An aspartate on a helix of ribosomal RNA-processing protein 40, from leotiomyceta, lies between a methionine-bearing loop and a strand with accessible backbone. This surface is the site addressed here by a 125-residue nanobody. All structures and changes in binding come from computation, not experiment.

Target, possibly a single domain: MAAVGPFVLPGDDIDPSLIPSHPKLPLRLGPGLRHVPPRDIKPTIAGNLAIDAKKNSIWVDQSRGRYVPSVGDLVIGTVQRSAQEAFLVHLADYSAAVLLPQFSFELASKKNRPQLPSGALVYARVASAEKHMDAELECVNPSTGKADGLGPLTGGMLFTISLGMARRLLMPRSAEEGKVVVLDELGSLGAAFETAVGRNGRLWVNSESVKTIIAVGRAVQQTDEGSLTVDEQQKLVRKLIKDLS

Starting nanobody: QVQLQESGGGTVQPGGSLKLSCSAAPESDFSRYDMGWFRQAPGQEREFVAGIRPGSGATYYADSVKGRFTISRDNAMNAVYLQMNSVKAEDTAVYYCAAASAGRRASLILSYYYWGQGTQVTVSS

Folding the sequences together gives this model.
Amino acid sequence: MAAVGPFVLPGDDIDPSLIPSHPKLPLRLGPGLRHVPPRDIKPTIAGNLAIDAKKNSIWVDQSRGRYVPSVGDLVIGTVQRSAQEAFLVHLADYSAAVLLPQFSFELASKKNRPQLPSGALVYARVASAEKHMDAELECVNPSTGKADGLGPLTGGMLFTISLGMARRLLMPRSAEEGKVVVLDELGSLGAAFETAVGRNGRLWVNSESVKTIIAVGRAVQQTDEGSLTVDEQQKLVRKLIKDLS
Amino acid sequence: QVQLQESGGGTVQPGGSLKLSCSAAPESDFSRYDMGWFRQAPGQEREFVAGIRPGSGATYYADSVKGRFTISRDNAMNAVYLQMNSVKAEDTAVYYCAAASAGRRASLILSYYYWGQGTQVTVSS
């Protein structure tokens, strides 16, 4: 039976103590891990490490690596359709829809119902995430009745990022320890943009300039995919700012 | 890690003016943050007042203060300001300075990670 290791994201460092060893069997890297010479092992997908010491094997278990809604998470959903009392919203392609109640918006009432067509993007908080029940979202602070920046995301473009990048982008800057600086560098050098980040691996970028939208979104994706160092992020940003001016 | 300190609060008559300041230690590198002002009246939740982007300097205001309040920043001094003009009784609140990573939605209170202690503004006739 394989031991369950910690959750990992693409580009994470793996604690060397988790790598199994065996006197007779060579180490087998299963799905979701790749060898990075000379001796590094890096995740390529999100999930929990699975270790089978008897077979000297380690892999990423994808059955547990998909986004799992947790109460309080900020997410970006895509409206599938409206039902009588709620919108059906996808948090990922080909996932089961979750519920976004129509009264979970600022000033919503029977006389003032939100209008969200199929395909609309919403920035929402996970309100409930009971095991064996559909998750529910909200676009309002239920204590105050105010949206507080939640709700429809109009314009802009949606970009896919790893769950790890989404988590890091939502952490305080000090918790990042300079690992993800790409957005801060773009902003400080004068790029004009707005973002919303969902724990479900979604990045929304908006700007008056389509070139800026694409540059910002791609910069985050390149940082994520290439596990760029701070210096590499700064170099990327300086190139992008030059091309945008 | 970012330590924010507000100042400039006090009592002002309706229709008057007041300037709030928020500063941080030089090592905090204010120039990389979206900065915002929030306020909390007695018995109320904190609400967004104004925000300002780091590089572009773009500003954002709550409807209730638009045209009366002006947010500005001085990155060399690691400071952000709120000029309050034509104040009203409903402007009475504790005012908080806050900082967030660049490019976040200005009114999204959850995106602001660093907060000051607050400074009291009282509008009384």

Numbering is sequential along each chain, not by an antibody scheme. In the starting binder's CDR3, the backbone of Ala102 hydrogen-bonds to that aspartate, target Asp184, while Gly103 pairs with target Thr195 and Arg105 forms a salt bridge with target Glu194. Each variant is made from, and compared with, the working design, meaning the best so far.

## Variant 1

Under Arg32Phe + Arg53Lys + Gly103Ala + Ser107Asp, interaction with the target is predicted to be strongly disfavoured. The binder cannot be placed reliably, so explanations are tentative. Phenylalanine cannot reproduce the salt bridge from CDR1 Arg32 to target Glu185, and Asp107 would bring negative charge near target Asp148.

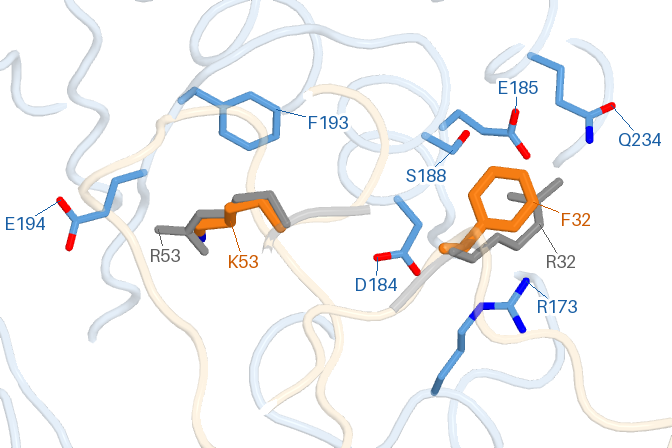
Arg32Phe and Arg53Lys, overlaid on the earlier pose near target Glu185 and Glu194, with old side chains gray, new ones orange and target residues blue. Here and below, any dashes link polar atoms that lie close in one sampled model; some don't hold up in repeat predictions, and the text doesn't count them.

## Variant 2

With Gly55Asn + Ala102Ser + Gly103Ile + Ser107Pro, predicted binding goes down sharply. No dependable placement emerges. In the working design, CDR2 Gly55 and CDR3 Gly103 hydrogen-bond backbone to backbone with target Gly187 and Thr195, respectively, and such close approaches may leave little room for side chains.

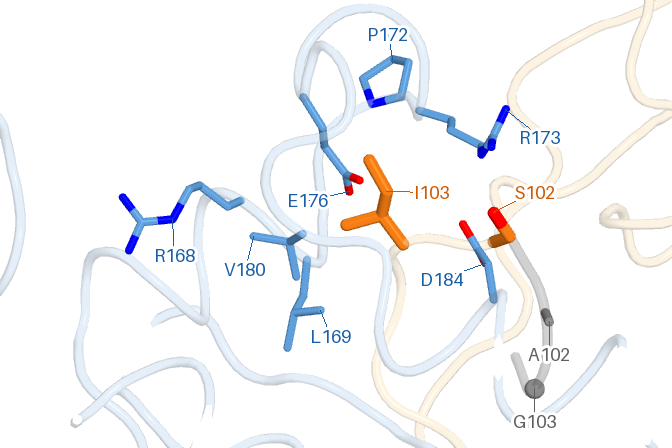
Gly103Ile and Ala102Ser, overlaid on the earlier pose near target Leu169 and Asp184.

## Variant 3

For Gly103Ala + Tyr114Ile, modelled binding deteriorates greatly. The complex is again uncertain. A methyl group at binder position 103 may disturb the pairing with target Thr195, but isoleucine also lacks the hydroxyl available to Tyr114, which hydrogen-bonds to target Ser174. Either change could be responsible.

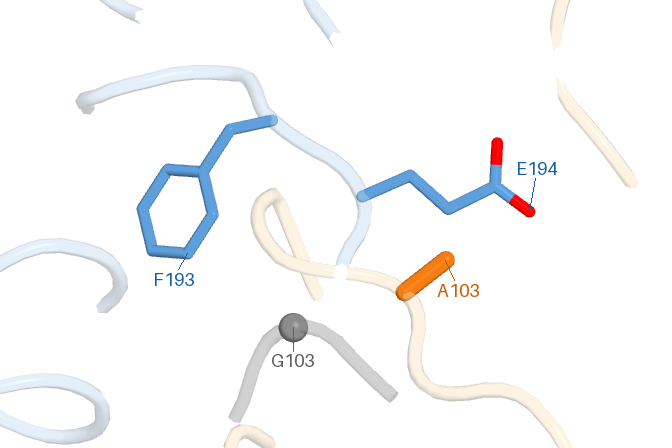
Gly103Ala with target Phe193 and Glu194.

## Variant 4

In this model, Arg32Lys + Ser101Arg appears to leave the binder far better at binding the target. CDR3 Ser101 only grazes target Arg173 and Asp184. Arginine forms a salt bridge with Asp184, lies against target Pro172 and Arg173, and hydrogen-bonds to the backbone of target Met171 and Val180. Its long side chain and several donors seem well suited to this cluster of oxygen atoms.

Binder Lys32 keeps the salt bridge to target Glu185, while binder Ala102 loses its hydrogen bond. The new contacts point to Arg101, although it is not tested alone. Both mutations enter the working design.

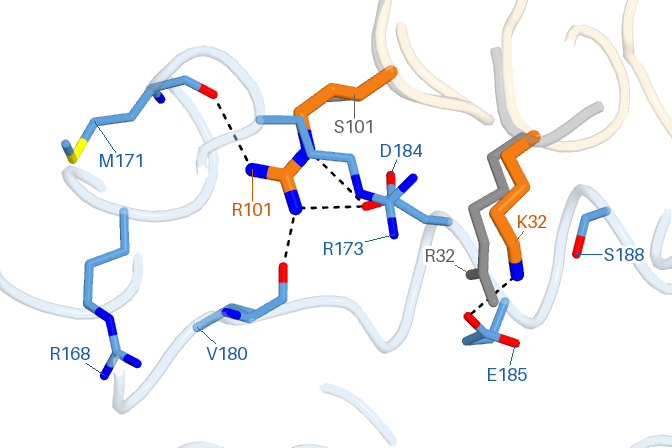
Ser101Arg and Arg32Lys with target Met171, Val180, Asp184 and Glu185.

## Variant 5

With Ser31Tyr + Ser56Trp + Leu108Tyr + Tyr113Leu, predicted engagement with the target fades markedly. The larger residues at binder positions 31 and 56 find no new partners. In CDR3, Leu108 rests against target Leu74 and Tyr123, whereas tyrosine keeps only Leu74. Binder Leu113 retains target Pro172 but gives up contact with Met171 and a hydrogen bond to the Leu170 backbone. A new salt bridge from binder Arg53 to target Glu194 apparently does not compensate.

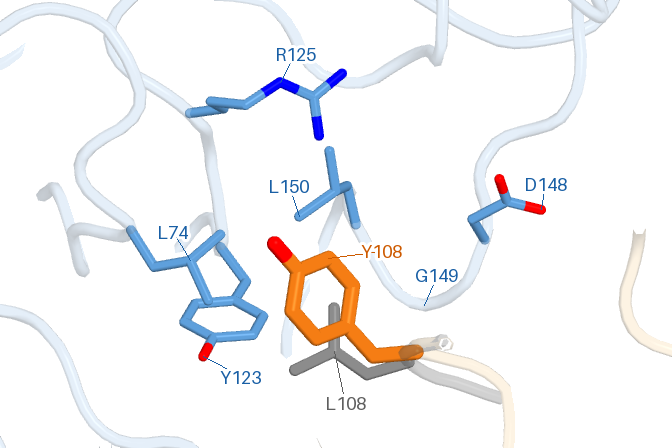
Leu108Tyr with target Leu74 and Tyr123.

## Variant 6

Ala102Tyr + Ser107His + Leu108Trp + Tyr113Phe makes computed binding much weaker. No trustworthy arrangement is found. Larger side chains may crowd the places where binder Ala102 meets target Asp184 and binder Ser107 hydrogen-bonds to the target Gly149 backbone. Binder Phe113 also has no side-chain donor for target Leu170.

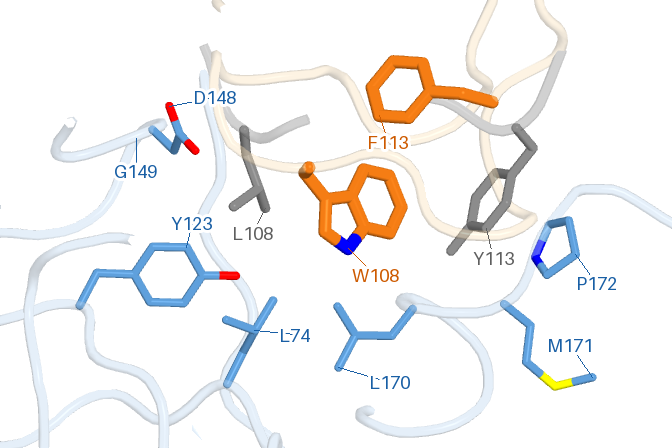
Leu108Trp and Tyr113Phe, overlaid on the earlier pose near target Leu74, Tyr123 and Met171.

## Variant 7

Under Ser56Arg + Gly103Leu, the predicted interaction is heavily disfavoured. The binder's position is unresolved. Arginine introduces bulk and charge where CDR2 Ser56 touches target Ala192, and leucine may obstruct the backbone approach to target Thr195.

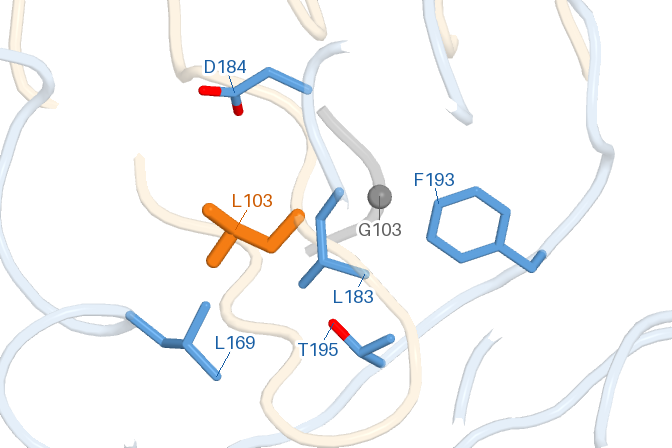
Gly103Leu, overlaid on the earlier pose near target Leu183, Phe193 and Thr195.

## Variant 8

If Arg101Leu + Tyr113Asn is introduced, expected binding goes down steeply. Binder Leu101 still touches target Asp184 but can form neither the salt bridge nor arginine's hydrogen bonds. Binder Asn113 keeps only target Pro172. Both mutations thus loosen the hold on the same target loop, and the bond between binder Gly55 and target Gly187 also disappears.

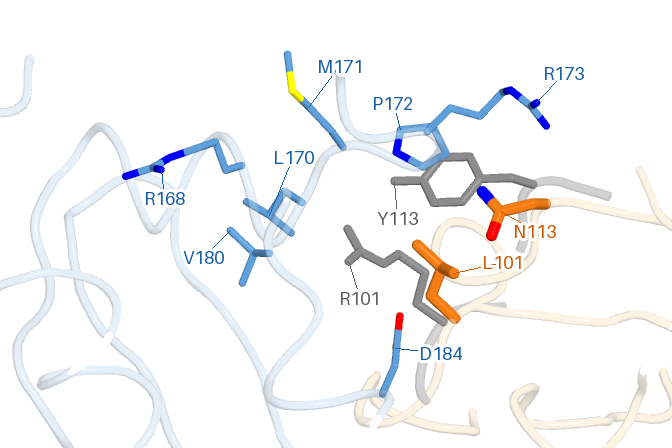
Arg101Leu and Tyr113Asn with target Met171, Pro172, Val180 and Asp184.

## Variant 9

For Arg104Met + Tyr113His, binding is predicted to improve. At CDR3 position 104, a hydrogen bond to the target Leu169 backbone is exchanged for nonpolar contact with target Val197. Binder His113 preserves tyrosine's hydrogen bond to target Leu170 and its contacts with Met171 and Pro172, suggesting that a smaller polar ring suffices.

Binder Arg101 gains bonds to the backbone of target Arg168 and Leu169, perhaps using room vacated by Arg104, and binder Asp29 forms a salt bridge with target Arg173. The two mutations cannot be credited separately, and both are carried forward.

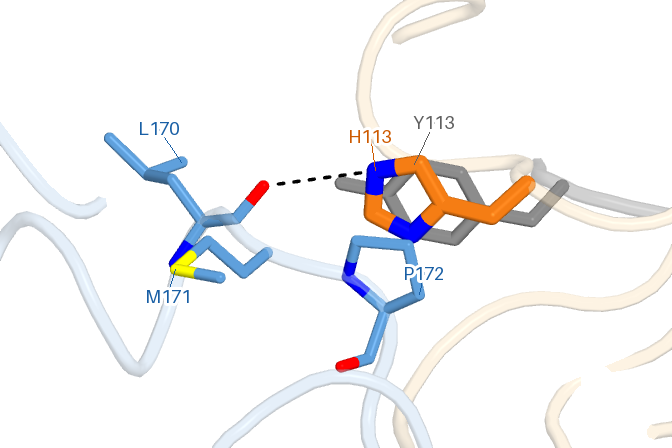
Tyr113His with target Leu170, Met171 and Pro172.

## Variant 10

In this model, Gly55Tyr + Met104Val + Arg105Lys + Leu108Val leaves the binder much worse at binding. Binder Tyr55 leans on target Gly187 and Ser188 but loses the backbone bond. The shorter Val104 no longer reaches target Val197, and binder Val108 loses target Leu74. Binder Lys105 keeps the salt bridge with target Glu194 but not the hydrogen bond to Gly149, so charge alone seems an incomplete substitute for arginine.

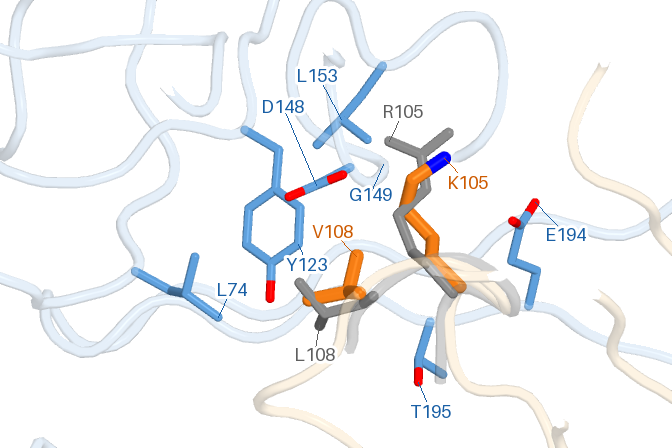
Arg105Lys and Leu108Val with target Leu74, Tyr123, Gly149 and Glu194.

## Variant 11

With Lys32Glu + Gly55Glu, modelled engagement falls away severely. The model settles on no credible complex. Reversing the charge at binder position 32 would turn the salt bridge with target Glu185 into repulsion, and binder Glu55 adds another carboxylate beside the same acidic helix.

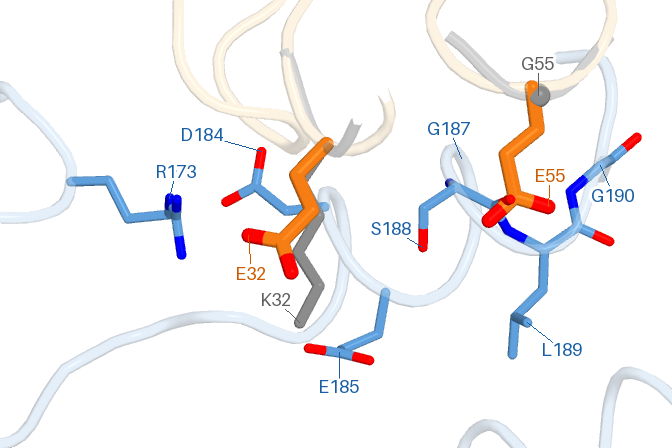
Gly55Glu and Lys32Glu, overlaid on the earlier pose near target Asp184, Glu185 and Gly187.

## Variant 12

Pro54Ala + Arg101Ser + Met104Gly + His113Gly makes predicted binding far weaker. Binder Ser101 hydrogen-bonds to target Asp184 but lacks arginine's salt bridges and bonds to the target backbone. Binder Gly104 loses target Val197, and neither Ala54 nor Gly113 holds a lasting contact. Trimming these side chains probably removes too much of the interface.

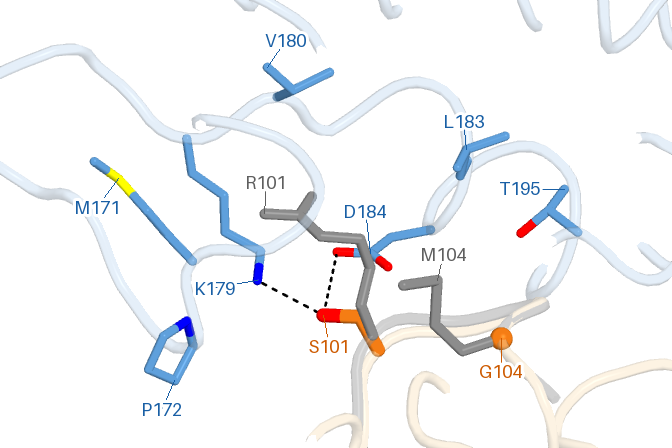
Arg101Ser and Met104Gly with target Val180, Asp184 and Thr195.

## Variant 13

Under Pro54His + Gly103Val, the computed interaction is strongly disfavoured. CDR2 Pro54 only brushes target Gly187 and Ser188, and histidine makes no persistent contact. Binder Val103 keeps the bonds to target Thr195 and adds a backbone bond to target Phe193, but the binder sits differently. These local contacts do not explain the loss; the side chain may fit only at the expense of the original arrangement.

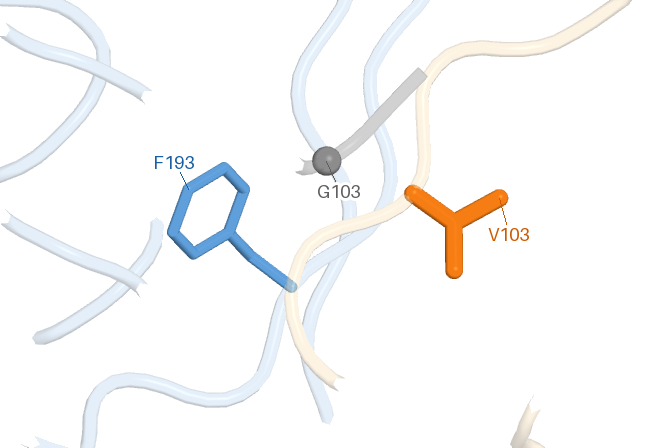
Gly103Val with target Phe193.

## Variant 14

If Pro54Ala + His113Asp is introduced, predicted binding goes down considerably. Binder Ala54 again has no stable partner. Binder Asp113 touches target Pro172 and Arg173 but loses Met171 and the bond to Leu170, plausibly because a carboxylate cannot donate to a backbone carbonyl. Binder Arg101 also loses its bond to target Val180.

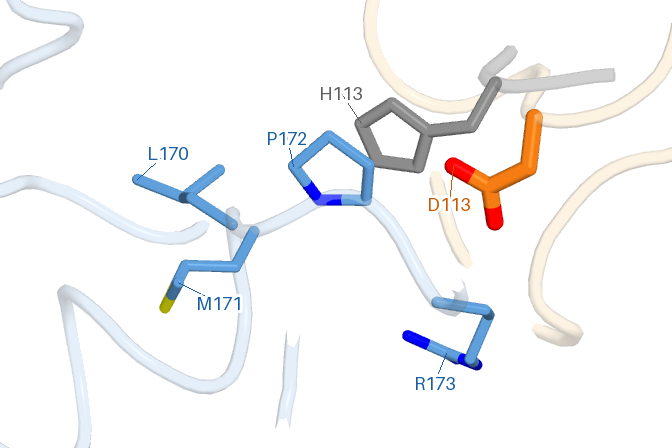
His113Asp with target Leu170, Met171, Pro172 and Arg173.

## Variant 15

For Lys32Arg + Arg101Tyr + Gly103Pro + Ser107Asp, binding is expected to deteriorate drastically. No placement is convincing. Binder Tyr101 has no positive charge for target Asp184, and Pro103 lacks the amide hydrogen that backbone pairing with target Thr195 may require. Arg32 is a less likely cause, since it is compatible with the starting complex.

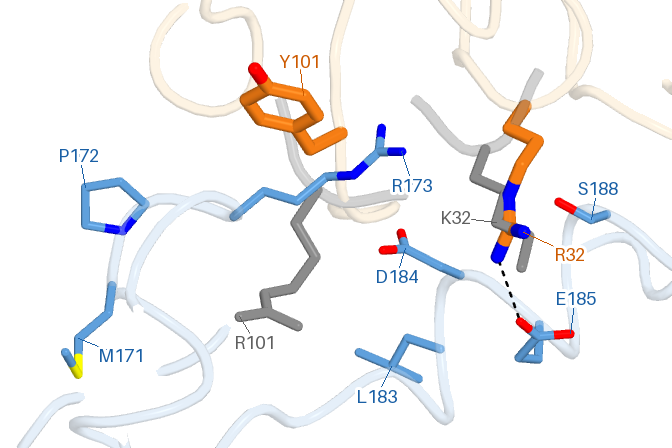
Arg101Tyr and Lys32Arg, overlaid on the earlier pose near target Asp184 and Glu185.

## Variant 16

In this model, Ser28Thr + Ser31Ile + Ala58Ile + Leu110Ala appears to leave the binder better at binding. CDR1 Ile31 settles against target Ser188, which serine only skims, and CDR2 Ile58 reaches target Ala192, where alanine has no regular contact. Position 28 stays clear of the target, while CDR3 Ala110 gives up most of leucine's contact with target Leu74. The added nonpolar contacts may outweigh that loss, although no mutation is isolated. All four are retained.

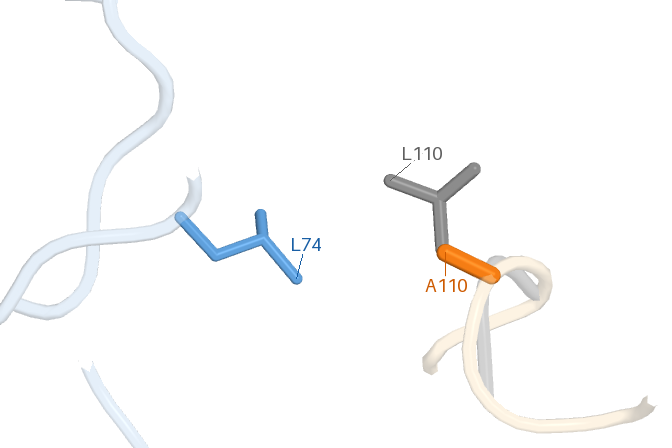
Leu110Ala with target Leu74.

## Resulting design

Variant 16 is the best design overall, with a confidently modelled interface and predicted binding far better than at the start. It carries Ser28Thr + Ser31Ile + Arg32Lys + Ala58Ile + Ser101Arg + Arg104Met + Leu110Ala + Tyr113His.

Final nanobody: QVQLQESGGGTVQPGGSLKLSCSAAPETDFIKYDMGWFRQAPGQEREFVAGIRPGSGITYYADSVKGRFTISRDNAMNAVYLQMNSVKAEDTAVYYCAAARAGMRASLIASYHYWGQGTQVTVSS

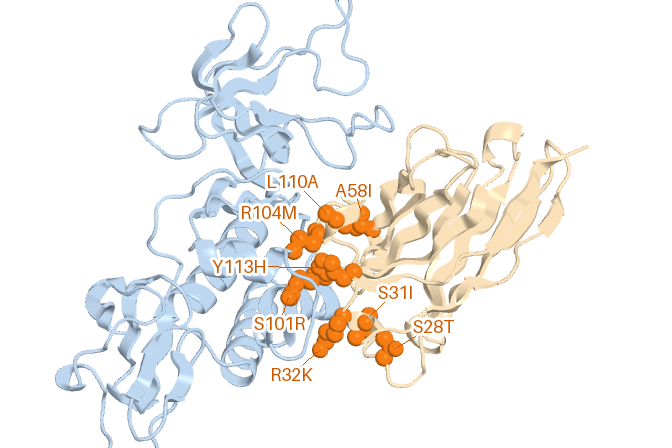
The final complex, with the target pale blue, the binder pale orange and side chains that differ from the start as orange spheres.

The predictions favour an interface carried mainly by CDR3, with positive side chains facing the target's acidic residues: Arg101 for Asp184, Arg105 for Glu194 and, from CDR1, Lys32 for Glu185. They favour glycine at binder positions 55 and 103, where the backbone meets target Gly187 and Thr195, and small residues at 102 and 107.

Nonpolar side chains of suitable reach complete the modelled interface: binder Met104 against target Leu169 and Val197, Leu108 against Leu74 and Tyr123, Ile31 against Ser188, and Ile58 against Ala192. A polar ring at binder position 113 suits target Met171 and Pro172, although its hydrogen bond to Leu170 is absent from the final model.

The predictions argue against replacing either glycine or Arg101, placing acidic residues near the target's acidic helix, and removing the ring at position 113. Because every variant combines mutations, these preferences remain inferences about individual positions.